Q: What surface does this minibinder cover on its target, a POU-specific domain-containing protein from Cytobacillus firmus?

Target: MPWITLSTSRRIKYLKNELPKLKKLQSELDHDLFFPQVKTWYMLLRESWERAVEELLLNGVVERFNPSVQTQRLCKIKFTDEIVQLVTEGMTKTSTYVHDESQAIGRIIPSNDEMIEDLNMLEQFSKLFK

Starting binder: MSKYDIEVKEEKDEDGEEVTALIISKKGEVLLKITVTDEGKLRIKIKKYEFPYRVANKEDGLLLFQAFIEEAKKN

Backbone model:
């Protein structure tokens, strides 16, 4: 199935499965060739946060490819400080790697543990809606 | 006794389009802003991050407003 149609949970599984592959590529590629792979992974993580807002926060009431509001789902909408905080933190962290700010300082490579932690934040968000 | 300040108003967006806006804030900080145009262009902004959507028309956007208003009032 195409990435754009995948649920939040399936995207989380995909991104988890890519981490060992990235660790292997890091040992094989120069920094300039490896960083684009990390950037791609964070681009997909950011897209997964956007999917999570649509799928979980909005509970499928509003979808990017279906303009009809699903009125029977409106009663399940949640709004809390924690929801706002987690979306904000997740989007902020992923934006750090998606935006190509400067060639002068190079591109910082996150640790494997840092990437796991960033993905766990999305998983934590998802659990608020179970 | 909601912890949130809730406002609905008419304004113009950055492109000059007329929008209806729901603004939910706490202690002067905007936490959620949802805007909808007459044509159904929907924008949901959580703090500084904006998420583009579309609904069939303005009235569907206002149903979404009502759901968030009711939930915010419960907390």

A: It covers a largely hydrophobic patch of helices and loops, interspersed with charged residues. All structures and binding effects here are computed, not measured.

Q: The first step is K26L with I46V, in the binder's strands. Lys26 forms a salt bridge with target Asp81, and Ile46 touches target Val84 and Val87. What happens?

A: Predicted affinity increases, and both mutations are kept. Leu26 rests against target Asp81, while Val46 retains both valines, so the salt bridge seems dispensable.

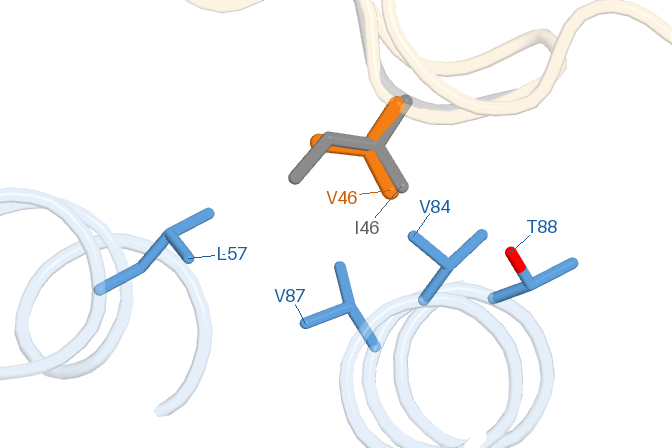
I46V, with the old side chain gray, the new one orange, and target residues including Val84 and Val87 blue. These views use one predicted model apiece and draw its polar contacts as dashes; the description keeps to bonds found in a majority of the models.

Q: Each step builds on the best design so far. What about F51L, L64R and E71L? Strand residue Phe51 meets target Glu50, Val53, Val87 and Met91. On the binder's helix, Leu64 meets target Val61, and Glu71 target Ile77, Lys78 and Phe79.

A: Predicted affinity decreases sharply. The binder cannot be placed reliably, so its contacts offer no explanation.

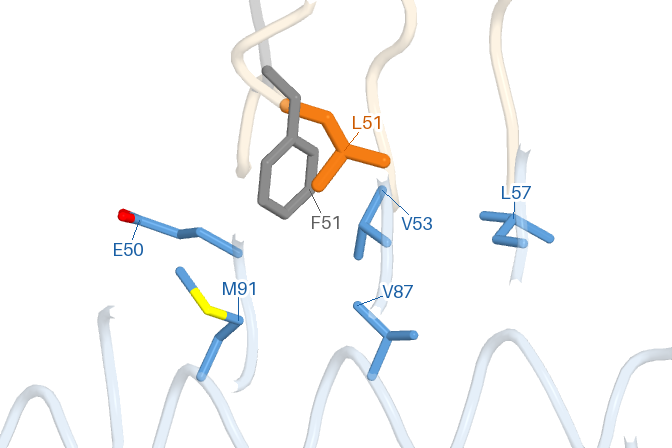
F51L laid onto the earlier design's pose, near target Val53, Val87 and Met91.

Q: And K47L with E71Q? Loop residue Lys47 touches target Val84 and Thr88, while Glu71 lies along target Ile77 to Phe79.

A: This is a far poorer predicted binder. Leu47 shifts to target Val87, Thr88 and Met91, while Gln71 keeps only target Ile77, hydrogen-bonding to its backbone. Changes elsewhere suggest the whole binder slides.

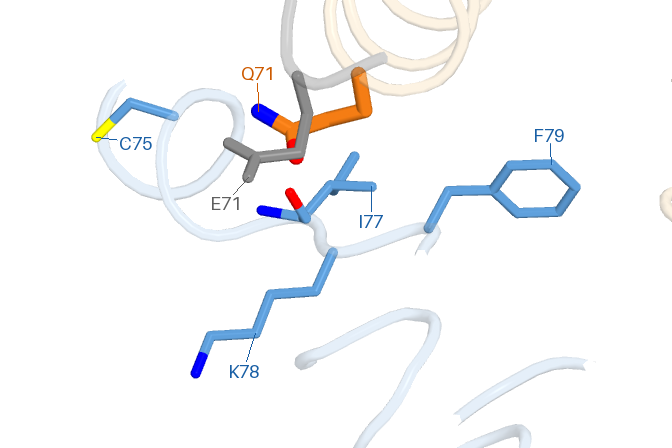
E71Q beside target Ile77, Lys78 and Phe79.

Q: What about K47R, at that same position, with A56K? Loop residue Ala56 shares a backbone hydrogen bond with target Pro67.

A: The pair is predicted to boost binding and is carried forward. Arg47 retains target Val84 and Thr88. Lys56 keeps the backbone bond, leans on target Pro67 and Ser68, and hydrogen-bonds to the serine. That may help, though neither mutation is tested alone.

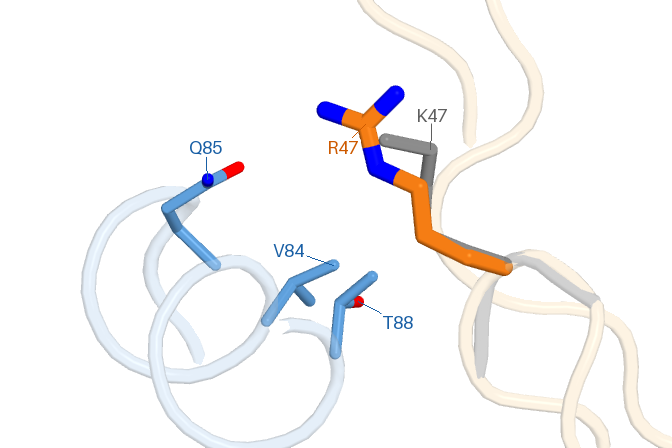
K47R near target Val84, Gln85 and Thr88.

Q: How do Y49T and Y53I fare? On the binder's fifth strand, Tyr49 touches target Thr88, Met91 and Thr92, hydrogen-bonding to the last. Tyr53 spans target Glu54, Leu58 and Val62 to Arg64.

A: The variant is predicted to bind much more weakly. Thr49 reaches only target Met91, and Ile53 only target Val62. The smaller side chains probably leave too much surface uncovered.

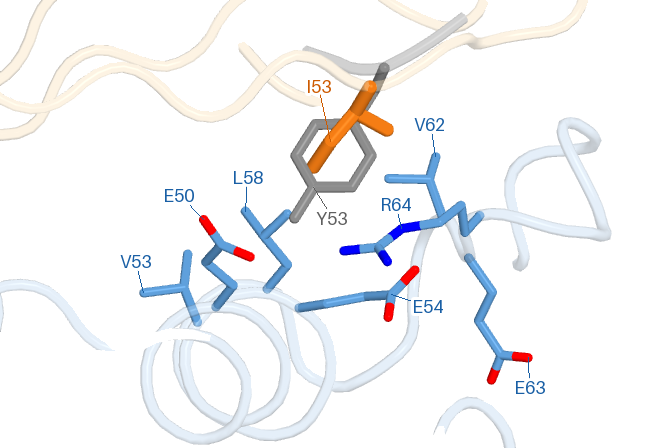
Y53I with target Glu54, Leu58 and Val62.

Q: Suppose that position takes Y53F, alongside Y4V? Loop residue Tyr4 contacts target Phe79 and Thr80 and hydrogen-bonds to target Asp81.

A: These are predicted to diminish binding greatly. Phe53 keeps most of its partners, but Val4 makes no lasting contact, and binder Lys3 loses its salt bridge to target Asp81. Loosening that corner may be the cost.

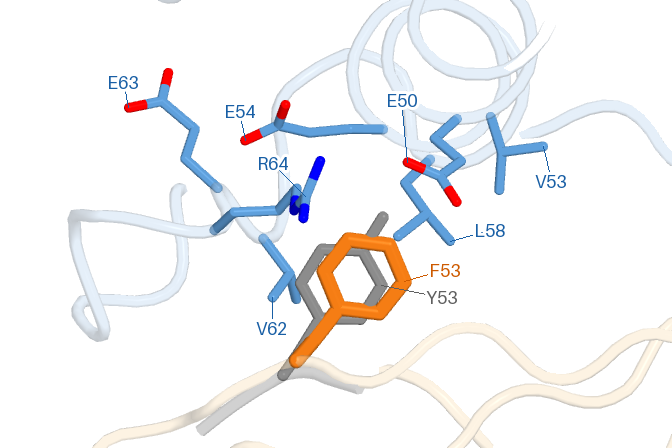
Y53F among target Glu54, Leu58, Val62 and Arg64.

Q: What follows from R47Y and E71V? Arg47 sits against target Val84 and Thr88, and Glu71 against target Ile77 to Phe79.

A: The result is far inferior by the score. Tyr47 loses target Val84, while Val71 keeps all three partners. So small a contact change hardly explains the drop.

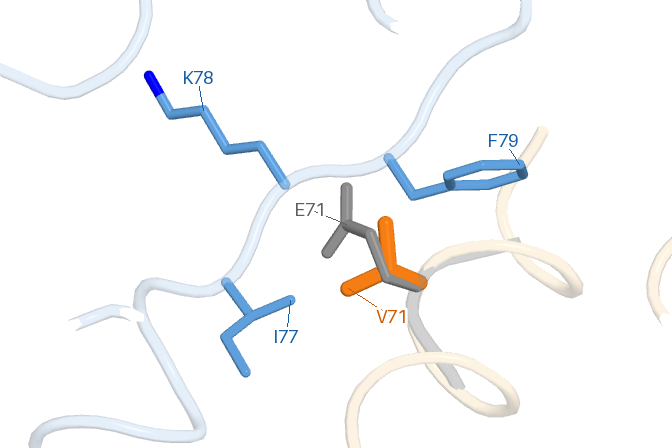
E71V next to target Ile77, Lys78 and Phe79.

Q: And R47N with the helix mutations L64A and A67G? Arg47 meets target Val84 and Thr88, Leu64 target Val61, and Ala67 target Leu74.

A: Predicted affinity decreases steeply. Asn47 holds only target Thr88, and Ala64 and Gly67 merely graze the target. Shrinking three side chains together probably removes too much packing.

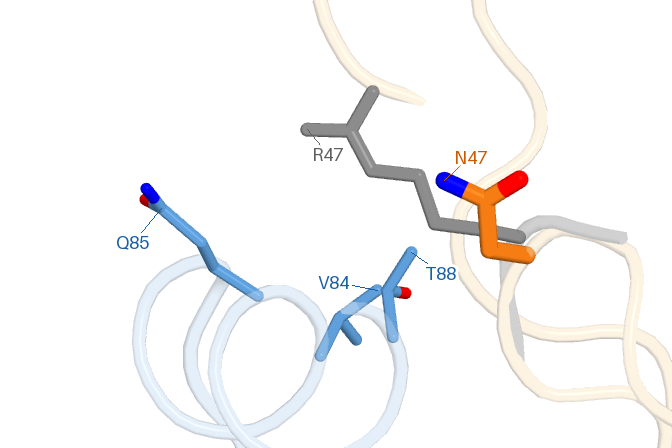
R47N beside target Val84, Gln85 and Thr88.

Q: What of Y49L and E71M, replacing the ring bonded to target Thr92 and the glutamate along target Ile77 to Phe79?

A: They make a much poorer predicted binder. Leu49 trades target Thr92 for Val87, and Met71 loses target Ile77. Either loss could matter.

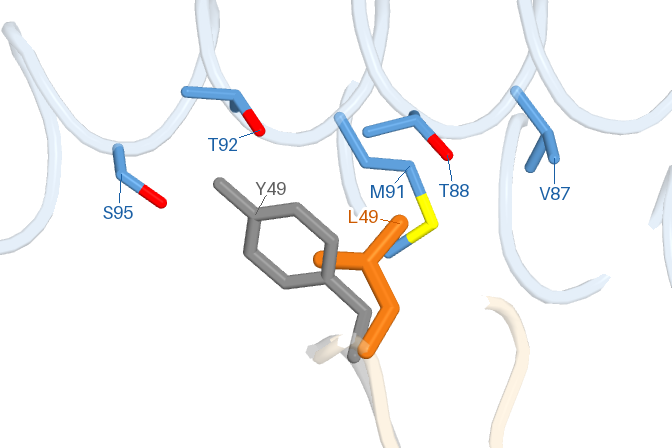
Y49L near target Val87, Thr88, Met91 and Thr92.

Q: The next step combines K48R, R54H and A72V, in a loop, a strand and the helix. Lys48 only brushes target Thr92, Arg54 target Asn66 and Pro67, and Ala72 target Phe79. What results?

A: Predicted binding is essentially unchanged, and the mutations are not kept. Arg48 hydrogen-bonds to target Thr92, Val72 settles against target Phe79, and His54 stays peripheral. The added contacts apparently bring little net benefit.

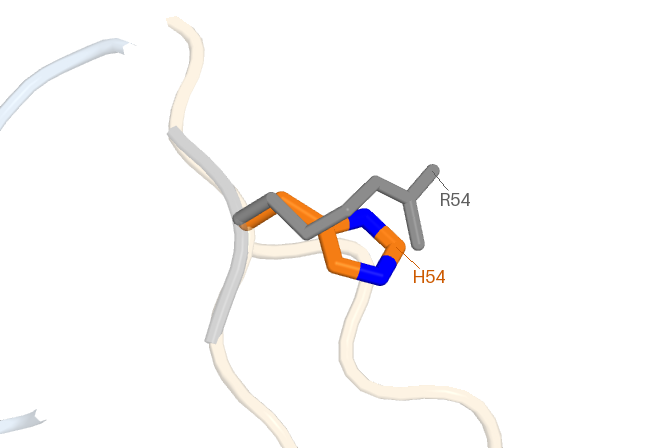
R54H, with no target residue close enough to draw.

Q: How about E39A, Y49F and Q66N? Loop residue Glu39 and helix residue Gln66 have no stable target contacts, while Tyr49 hydrogen-bonds to target Thr92.

A: This design is predicted to bind more tightly, and all three are kept. Phe49 still covers target Thr88, Met91 and Thr92 without the hydrogen bonds; Ala39 and Asn66 remain unengaged. The ring seems to matter more than its hydroxyl, though the gain cannot be assigned to one mutation.

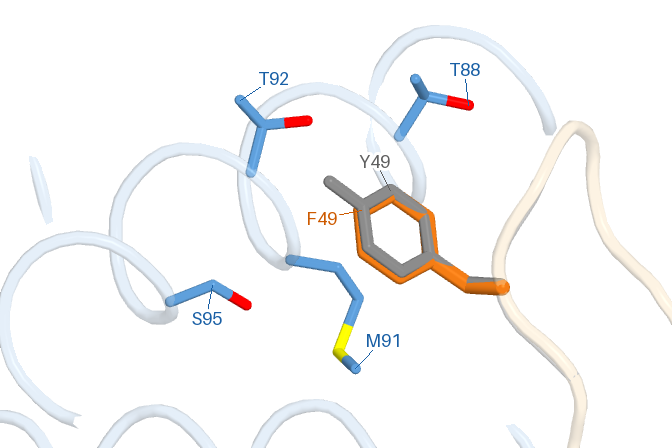
Y49F with target Thr88, Met91 and Thr92.

Q: And L26H with F49M? Leu26 touches target Asp81, and Phe49 target Thr88, Met91 and Thr92.

A: Together they are predicted to diminish binding substantially. His26 scarcely reaches target Asp81, and Met49 swaps target Thr92 for Val87, as leucine did. This again suggests a preference for a ring.

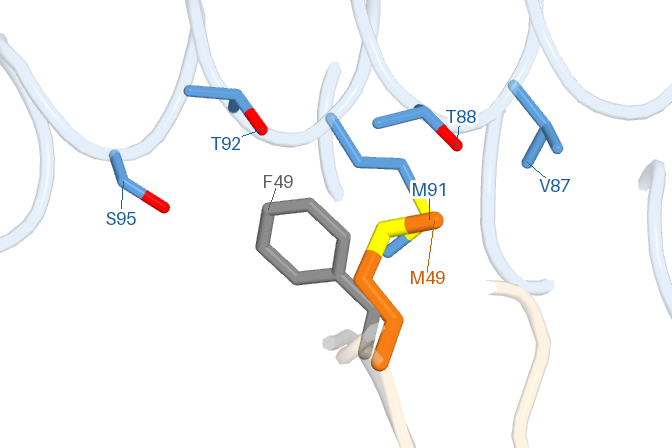
F49M beside target Val87, Thr88, Met91 and Thr92.

Q: What do K3F, F51M and D60E do? Loop residue Lys3 pairs with target Asp81, Phe51 contacts target Glu50, Val53, Val87 and Met91, and helix residue Asp60 touches target Val69.

A: Predicted affinity decreases greatly. Glu60 gains a hydrogen bond to target Val69's backbone, but Phe3 disengages and Met51 loses target Val87. Those losses plausibly outweigh the new bond.

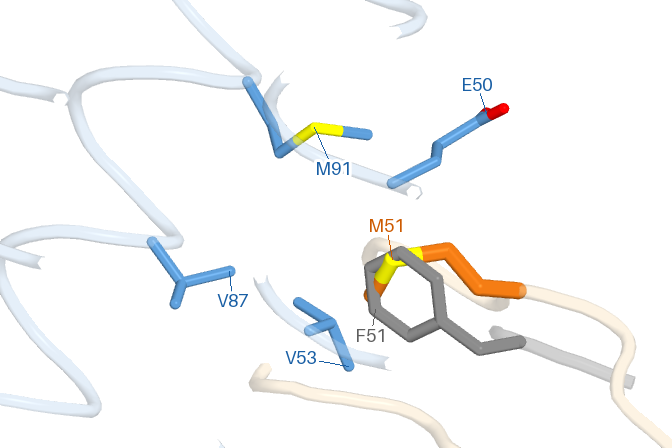
F51M among target Glu50, Val53, Val87 and Met91.

Q: What about K3A, R47K and E71L? Lys3 bridges to target Asp81, Arg47 meets target Val84 and Thr88, and Glu71 target Ile77 to Phe79.

A: The variant is inferior by the score. Lys47 keeps both partners, but Leu71 loses target Phe79, Ala3 has no salt bridge, and binder Tyr4 loses its hydrogen bonds. A looser hold around target Asp81 may be responsible.

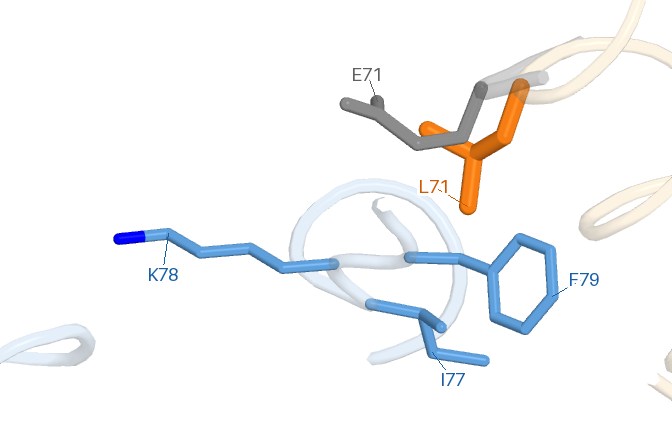
E71L near target Ile77, Lys78 and Phe79.

Q: And R47M with F51L? Arg47 lies on target Val84 and Thr88; Phe51 reaches from target Glu50 and Val53 to Val87 and Met91.

A: It is predicted to bind far more weakly. Met47 preserves its contacts, whereas Leu51 loses target Val87 and Met91. Leucine appears too short to span the two helices.

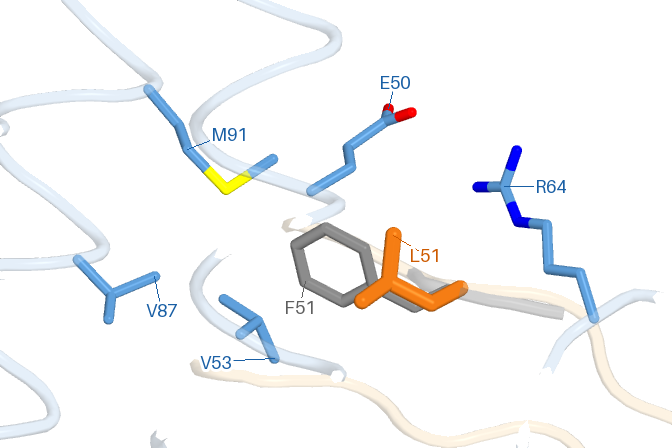
F51L with target Glu50, Val53, Val87 and Met91.

Q: How do P52Q and A72E turn out? Strand residue Pro52 skims target Arg64, and Ala72 now rests on target Phe79.

A: This is a far poorer predicted binder. Gln52 remains marginal, and Glu72 hardly meets target Phe79. A charge beside that hydrophobic ring may be unfavorable, or losing proline may alter the strand.

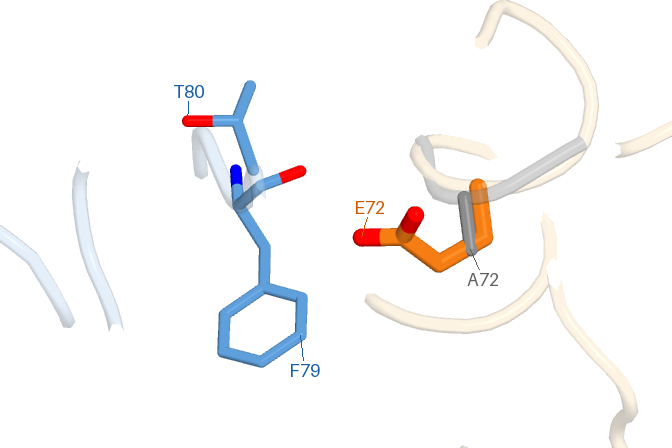
A72E beside target Phe79 and Thr80.

Q: What about L32Q, R54M and V55I? Strand residue Leu32 touches target Phe79, Arg54 grazes target Asn66 and Pro67, and loop residue Val55 meets target Val69.

A: Predicted affinity stays about level, so the best design so far stands. All three new residues keep the same partners, suggesting some tolerance at these positions.

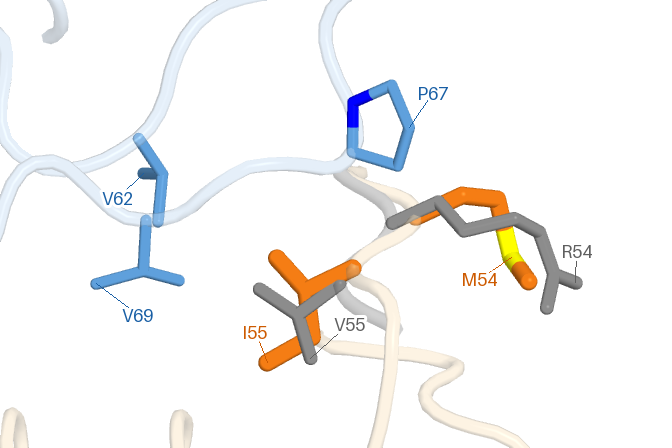
V55I and R54M with target Val62, Pro67 and Val69.

Q: And I44P with E71Y? Strand residue Ile44 contacts target Leu58, and Glu71 target Ile77 to Phe79.

A: The pair is much inferior by the score. Both retain their partners, but binder Tyr4 loses its hydrogen bonds to target Asp81. Proline, lacking a backbone NH, may disturb the sheet, or the bulky tyrosine may displace its neighbors.

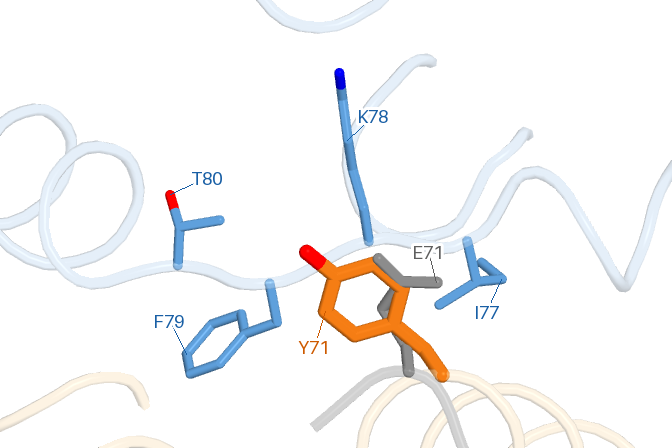
E71Y near target Ile77, Lys78, Phe79 and Thr80.

Q: Which design comes out best overall?

A: The one carrying K26L, E39A, I46V, K47R, Y49F, A56K and Q66N. It is a far better predicted binder than the start, with a confidently modelled interface.

Final binder: MSKYDIEVKEEKDEDGEEVTALIISLKGEVLLKITVTDAGKLRIKVRKFEFPYRVKNKEDGLLLFNAFIEEAKKN

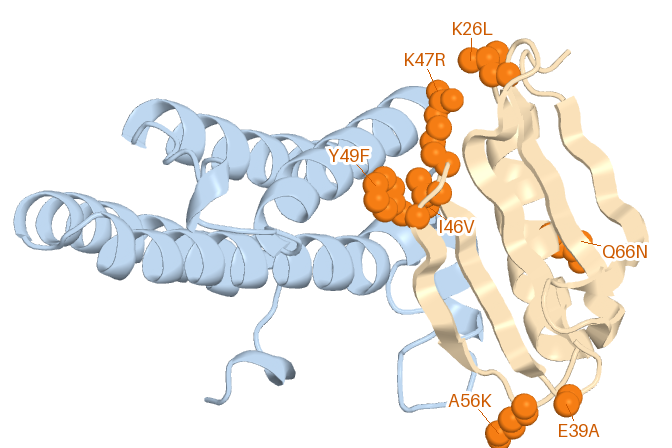
The final complex, with the target pale blue, the binder pale orange, and side chains that differ from the start as orange spheres.

Q: What does this target want from a binder?

A: The predictions favor an aromatic row along one binder strand: Phe49 over target Thr88, Met91 and Thr92, Phe51 between target Val53 and Val87, and Tyr53 over target Leu58 and Val62. Hydrophobic Val46, Leu64 and Phe68 extend the binder's packing. At the edges, they favor Lys3 and Tyr4 bonding to target Asp81, Arg47 along target Val84 and Thr88, and Lys56 against target Pro67 and Ser68.

They argue against replacing those rings with smaller side chains, and more tentatively against proline at binder position 44 or an acid at 72. Every variant lacking binder Glu71 is also a poorer predicted binder. Because mutations always come in groups, each single-position preference remains an inference.